Q: A phenylalanine on a helix sits amid this binding site, on a DUF1428 domain-containing protein from Bacillaceae. The binder is an antibody Fv, numbered sequentially along each chain rather than by an antibody scheme.

The target: MYTTIYIYRVKRENVESFLDINEKASEIYLANGALEDNTYLADDISGDHGCSGLVDLIDIKDNEVVLFGQTVFRNKSHCEAVMKLVNDDEEINKLFNDMTEIIDLSKVVTASFIKAVN

The starting antibody: VH: QVQLQQSGPRLVRPSQTLSLTCAISGDSVSGSKAMWSWIRQSPSRGLEWLGRTVHFPFWFNDYAVSVKSRITVNPDTSRNQFTLQLNSVTPEDTALYYCARSGGLNAKTNHVLDYWGQGTLVTVSS VL: QSALTQPASVSGSPGQSITISCTGTSSDVENLKYVSWYQQHPDKAPKVLLYEDSKRPSGVSSRFSGSKSGNTASLTISGLQAEDQADYHCSSRGSDGYPVFGGGTKLTVL

Predicted complex (target, then binder):
């Protein structure tokens, strides 16, 4: 399993538009072979019982909502193949530009992970 | 500082492919959270944005409608450069071609071209 | 035709102030968004003078200022100098998120 995660900070007035754009992008990823693509609203990110919270690691403004995104692939090669097909989709360029109107994509936190082998 | 150095043929025959290279120093084609564009300039059309490539978190391309069917912009991370290919050229593609960097991945700045290459005059003629 | 309209030429004398206008003329730019201005000397690449309507990059003289009102943006050059003789291009964010350019204005310093 190979996964890419995203942490978004979205102004409250833009959350509905963000979710609409992200849903349309999700359909394109899934149609081109991604195994899963999910977006979650933050519930408890403050940390507790001696653990750090996400609020301790990233700068979150009072008017922002935090969301978590995750796309899942079989492996890294599968991810690369899916992304090549997604980049060729006719609508994806429009969705990318729509997203830049409501968030600064350079401030999105992203990382990729490989399932640990035991 | 960021510098963009262009190279490529200056004469291209009709129906062939125009190919130009932009080498980047002082920044990374994949690591700056910037976009990398090609623009051309002619007396009849002035400045015309053609397309761009960006890494977020994967490579992504965006092309002007007027050339979308003929254009490809390719990044090359091993050489820290990006290329323009324009297929099936005609004399109307004769222009001064520039590569450029745009700042940021947000609507306020991602269309602003803050560093430019030196320009390459490409003539399309028999 | 350009989606942004600029005068083809303007002229002024050393020490004067001049203004170059930029007006949106199509549905893509009927409301100007995040206007930028570029200076281009003969045989040189354009160089950004202003962005986000009026912000100056580091190293650009305070003699260059920008404003926007309604569907028209303006570049003002005060204390005109011989070195200001160049072409000036306005640009705005198009509806598809890519830059659109004006036709350019040739400034002649008399």

How do they meet?

A: All structures and binding changes here are computed predictions, not experimental observations. That phenylalanine, target Phe96, lies against heavy-chain Met35 and Phe60. CDR-H2 presents a largely aromatic surface to hydrophobic target residues, while CDR-H3 forms backbone hydrogen bonds with target Thr100 and Leu105. Light-chain Arg93 adds a salt bridge to target Glu101.

Q: What happens in the first round, with heavy-chain A107K in CDR-H3?

A: The antibody is predicted to bind more weakly, so the starting design remains the current lead. Ala107 rests against target Glu101, and its backbone hydrogen-bonds to that of target Thr100. Lysine might seem a natural partner for the glutamate, but the variant cannot be placed reliably. Perhaps this close approach leaves no room for a long side chain.

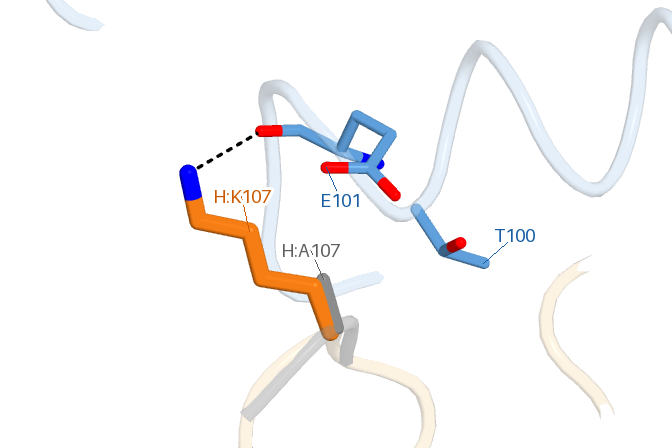
Heavy-chain A107K is shown with the old side chain in gray, the new one in orange, and target Thr100 and Glu101 in blue. These views use one predicted model apiece and draw its polar contacts as dashes; the text counts only contacts that most of the models share.

Q: What about heavy-chain S32R, in CDR-H1?

A: The modelled interface improves, and the swap is kept. Serine has no consistent contact with the target, whereas arginine lies against Thr110 on a target strand. No salt bridge appears, so the benefit probably comes from reach more than charge.

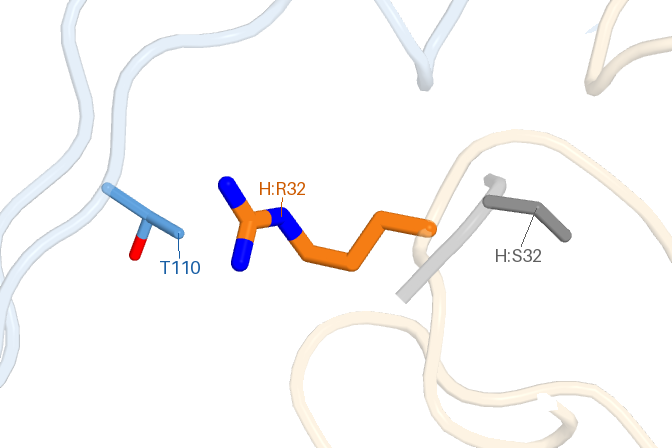
Heavy-chain S32R appears beside target Thr110, with the old binder laid onto the new pose.

Q: How does light-chain R93Y fare in CDR-L3?

A: The modelled interaction gets weaker, and arginine stays. In the current lead it hydrogen-bonds to target Asn97 and Thr100 and forms the salt bridge with Glu101. Tyrosine merely leans on Glu101. A neutral ring is apparently a poor substitute for a charged group that can donate hydrogen bonds in several directions.

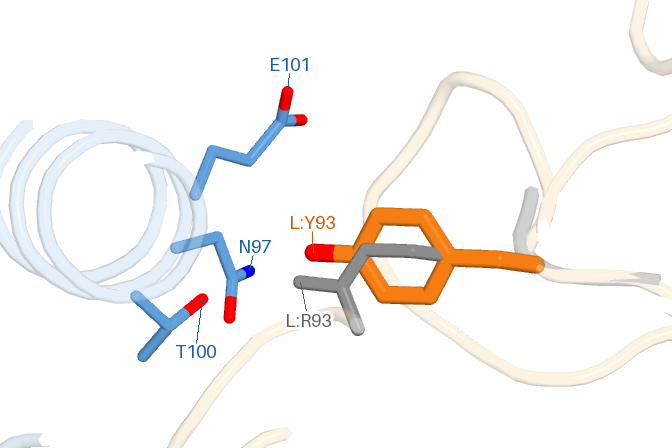
Light-chain R93Y is drawn with target Asn97, Thr100 and Glu101.

Q: And light-chain Y98N, in the same loop?

A: This variant is predicted to bind more tightly and becomes the current lead. Tyrosine only grazes target Asn93, and asparagine makes no lasting contact. The gains lie elsewhere: heavy-chain Arg52 hydrogen-bonds to target Asn93, heavy-chain Phe60 meets target Val86, and heavy-chain Leu105 makes a backbone hydrogen bond to target Asp104. Removing the bulky ring may let the heavy chain settle closer.

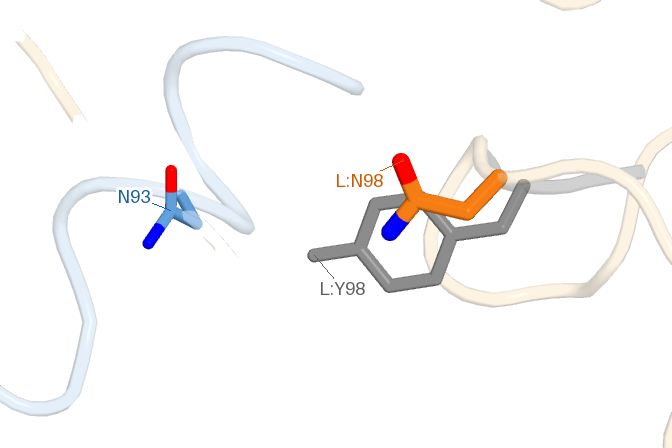
Light-chain Y98N is shown near target Asn93.

Q: What does heavy-chain F60L do in CDR-H2?

A: It strengthens the modelled interaction and is carried forward. Phenylalanine at this stage touches target Val86, Asn87 and Ile92, while leucine sits against Ile92 and Phe96. Heavy-chain Phe56 also gains contact with target Phe96. The smaller, still hydrophobic side chain seems to fit this helix face better.

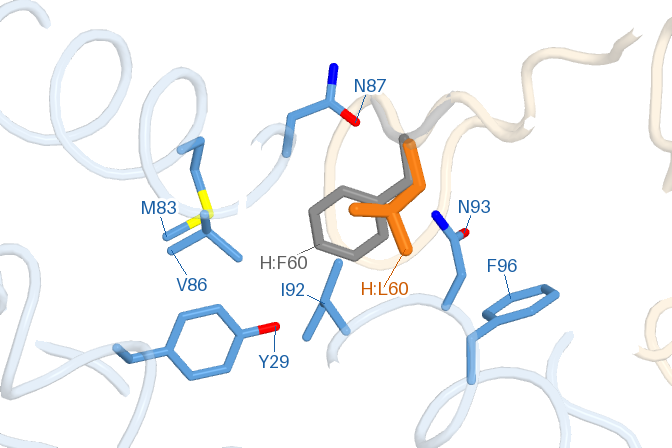
Heavy-chain F60L appears among target residues including Val86, Asn87, Ile92 and Phe96.

Q: Suppose that position changes again, with heavy-chain L60I?

A: The modelled interface deteriorates, so leucine is retained. Both isomers touch target Ile92 and Phe96, and the contacts do not explain the difference. Isoleucine branches nearer the backbone, which could make the fit less comfortable.

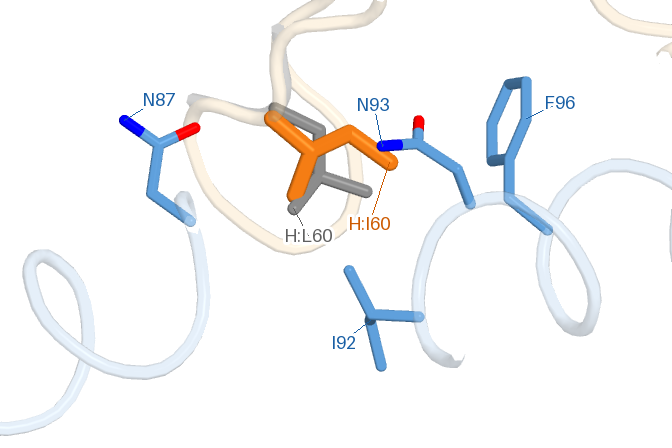
Heavy-chain L60I is drawn with target Asn87, Ile92, Asn93 and Phe96.

Q: What comes of light-chain D96S, in CDR-L3?

A: Predicted binding is about the same, and the current lead stands. Aspartate just brushes target Asn97. With serine there is a backbone hydrogen bond to that residue, but light-chain Arg93 loses its own bond to it. The gain and loss may cancel.

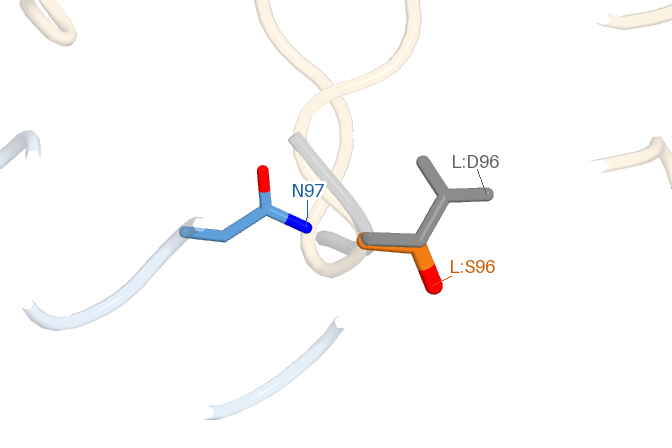
Light-chain D96S is shown beside target Asn97.

Q: How does the round with heavy-chain F58I, in CDR-H2, turn out?

A: Weaker binding is predicted, and the swap is dropped. Phe58 nestles against target Thr4, Cys79 and Met83. Isoleucine keeps Met83 but otherwise shifts to target Tyr29, Val86 and Asn87. Meanwhile, heavy-chain Phe56 loses target Phe96, and heavy-chain Ala107 no longer presses against target Thr100. The new contacts apparently cannot replace what the ring provides.

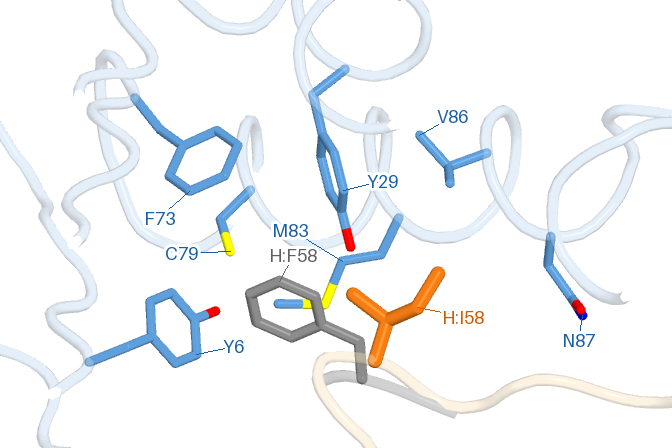
Heavy-chain F58I appears among target residues including Tyr29, Cys79, Met83, Val86 and Asn87.

Q: And light-chain G97T, in CDR-L3?

A: Here the modelled interaction gets weaker, so glycine stays. Glycine scarcely reaches target Asn97, while threonine both rests on it and hydrogen-bonds to it. However, light-chain Arg93 loses its bond to Asn97, and heavy-chain Ala107 loses its packing against target Thr100. The added side chain seems to make its contacts at its neighbours' expense.

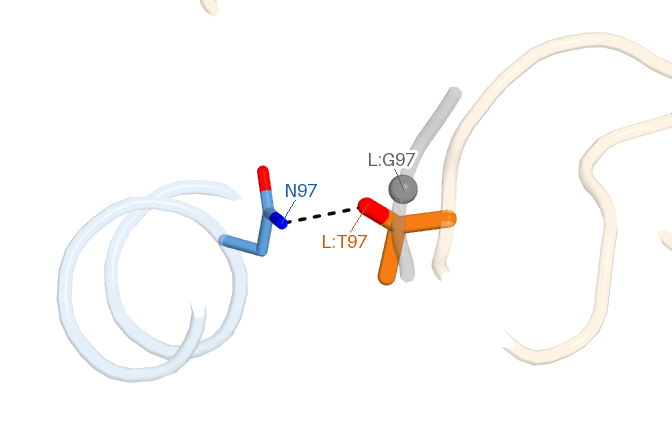
Light-chain G97T is drawn next to target Asn97.

Q: What is the effect of light-chain K33E, in CDR-L1?

A: The antibody is predicted to bind far more weakly, and the swap is discarded. Light-chain Lys33 forms a salt bridge with target Glu101 in the current lead, and with glutamate no dependable bound arrangement emerges. Reversing the charge probably turns an attraction into a repulsion.

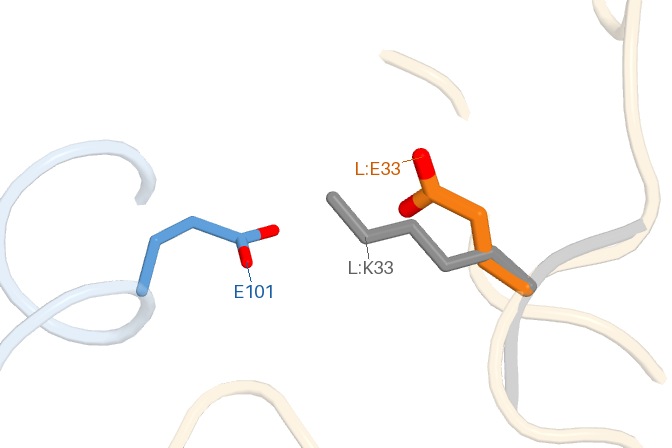
Light-chain K33E is shown with target Glu101, the variant laid onto the earlier design's pose.

Q: What about light-chain G97L, back in CDR-L3?

A: The modelled interface deteriorates sharply, leaving the current lead unchanged. Glycine's contact with target Asn97 is marginal, and the leucine variant has no trustworthy placement from which to read contacts. Taken with the threonine result, this suggests that the position has little room, or needs a backbone shape that glycine adopts most easily.

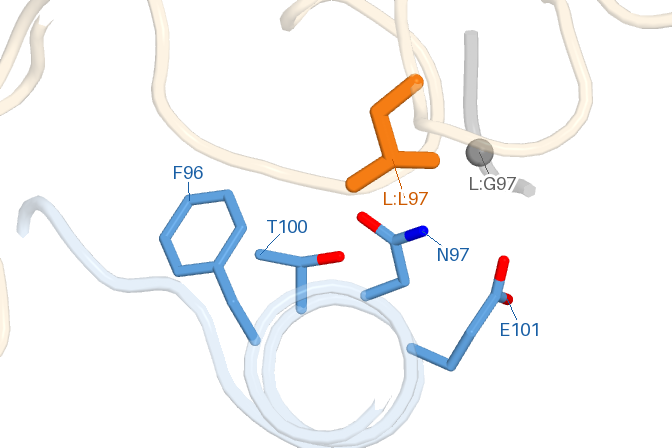
Light-chain G97L appears with target Phe96, Asn97, Thr100 and Glu101.

Q: How does heavy-chain F58L compare with the current lead?

A: It is predicted to bind more weakly, so phenylalanine remains. Of the ring's target partners, Thr4, Cys79 and Met83, leucine holds only Met83, and heavy-chain Ala107 again loses packing against target Thr100. Since isoleucine also falls short, this patch seems to need the span of a flat ring as well as hydrophobicity.

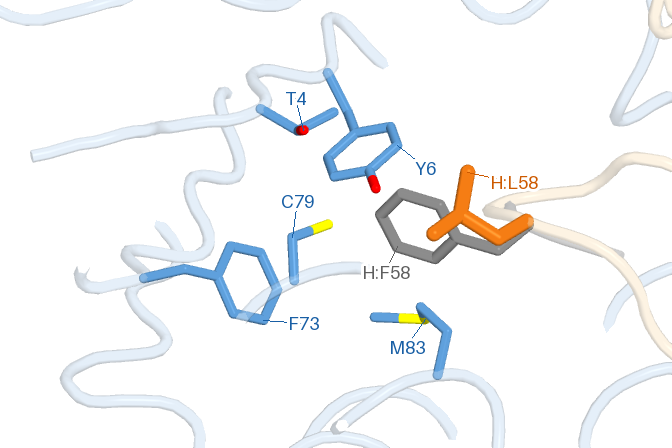
Heavy-chain F58L is drawn with target Thr4, Tyr6, Phe73, Cys79 and Met83.

Q: What happens with heavy-chain F56M, also in CDR-H2?

A: The modelled interaction weakens, and the swap is not kept. Methionine touches the same target residues as phenylalanine, namely Phe96, Leu105 and Val108, and heavy-chain Phe58 even gains target Tyr29. The contacts alone therefore give no reason. A rigid ring may fill the space better than a flexible chain does.

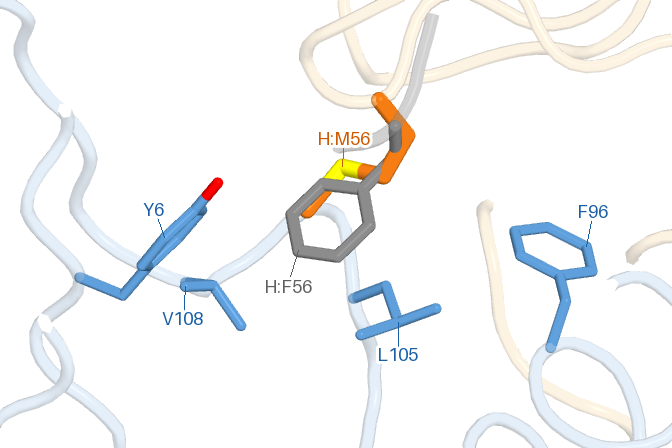
Heavy-chain F56M is shown among target Tyr6, Phe96, Leu105 and Val108.

Q: And nearby, heavy-chain V54L?

A: That round makes the modelled interface deteriorate, so valine stays. Either side chain reaches target Phe96, but with leucine, heavy-chain Phe56 loses Phe96 and heavy-chain Ala107 loses its packing on target Thr100. The extra bulk may nudge the surrounding surfaces apart.

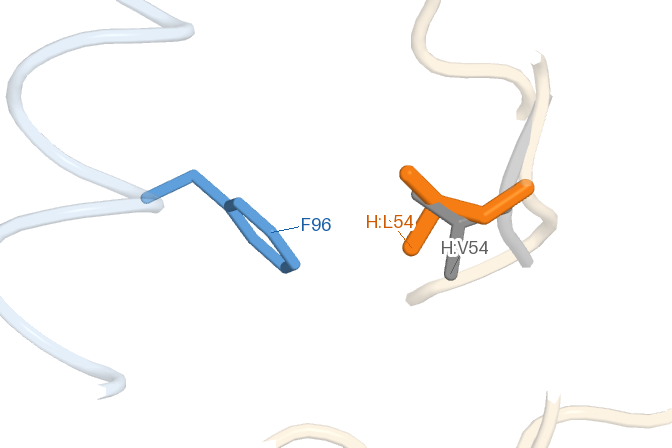
Heavy-chain V54L appears beside target Phe96.

Q: What does light-chain D96G do in CDR-L3?

A: Predicted binding is essentially unchanged, and the current lead keeps its aspartate. As with serine, a faint touch on target Asn97 becomes a backbone hydrogen bond, while light-chain Arg93 gives up its bond to that residue. The aspartate side chain seems to matter little on balance.

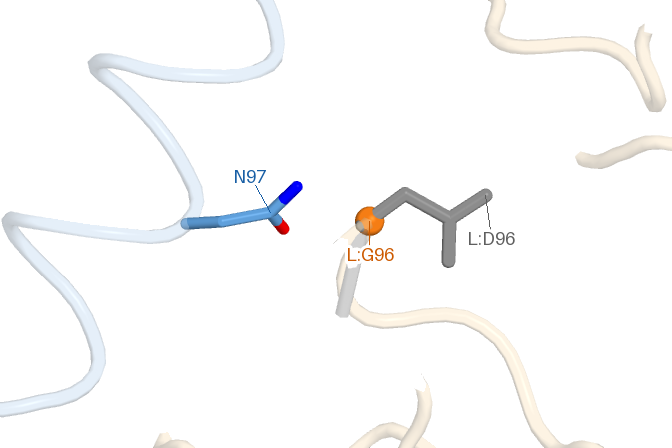
Light-chain D96G is drawn with target Asn97.

Q: Which design comes out best overall?

A: The one carrying heavy-chain S32R+F60L and light-chain Y98N, which is predicted to bind far more tightly than the starting antibody.

Its sequence: VH: QVQLQQSGPRLVRPSQTLSLTCAISGDSVSGRKAMWSWIRQSPSRGLEWLGRTVHFPFWLNDYAVSVKSRITVNPDTSRNQFTLQLNSVTPEDTALYYCARSGGLNAKTNHVLDYWGQGTLVTVSS VL: QSALTQPASVSGSPGQSITISCTGTSSDVENLKYVSWYQQHPDKAPKVLLYEDSKRPSGVSSRFSGSKSGNTASLTISGLQAEDQADYHCSSRGSDGNPVFGGGTKLTVL

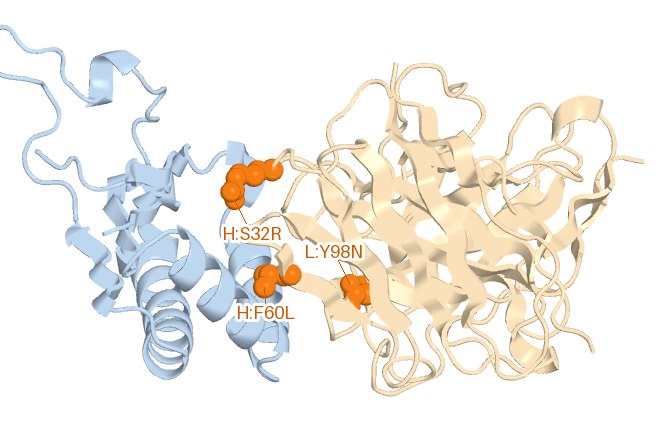
The whole final complex shows the target in pale blue and the binder in pale orange, with side chains that differ from the start as orange spheres.

Q: So what does this target want from a binder?

A: The predictions favor a closely fitted hydrophobic CDR-H2. Heavy-chain Val54, Phe56 and Leu60 gather around target Phe96, while heavy-chain Phe58 spans target Thr4, Cys79 and Met83. Shape appears to count: among the residues tried, rings do best at 56 and 58, valine at 54 and leucine at 60.

Near target Glu101, they favor positive charge from light-chain Lys33 and Arg93, alongside a small heavy-chain Ala107 in a CDR-H3 that bonds backbone to backbone with the target. They also prefer the reach of heavy-chain Arg32 toward target Thr110, and asparagine over tyrosine at light-chain 98. Light-chain 96 tolerates serine or glycine.

The changes to avoid, by these predictions, are removing or reversing the positive charges facing target Glu101, trading the rings at heavy-chain 56 and 58 for nonaromatic chains, and enlarging light-chain Gly97 or heavy-chain Val54 or Ala107. A new contact is best judged together with whatever the rest of the modelled interface loses.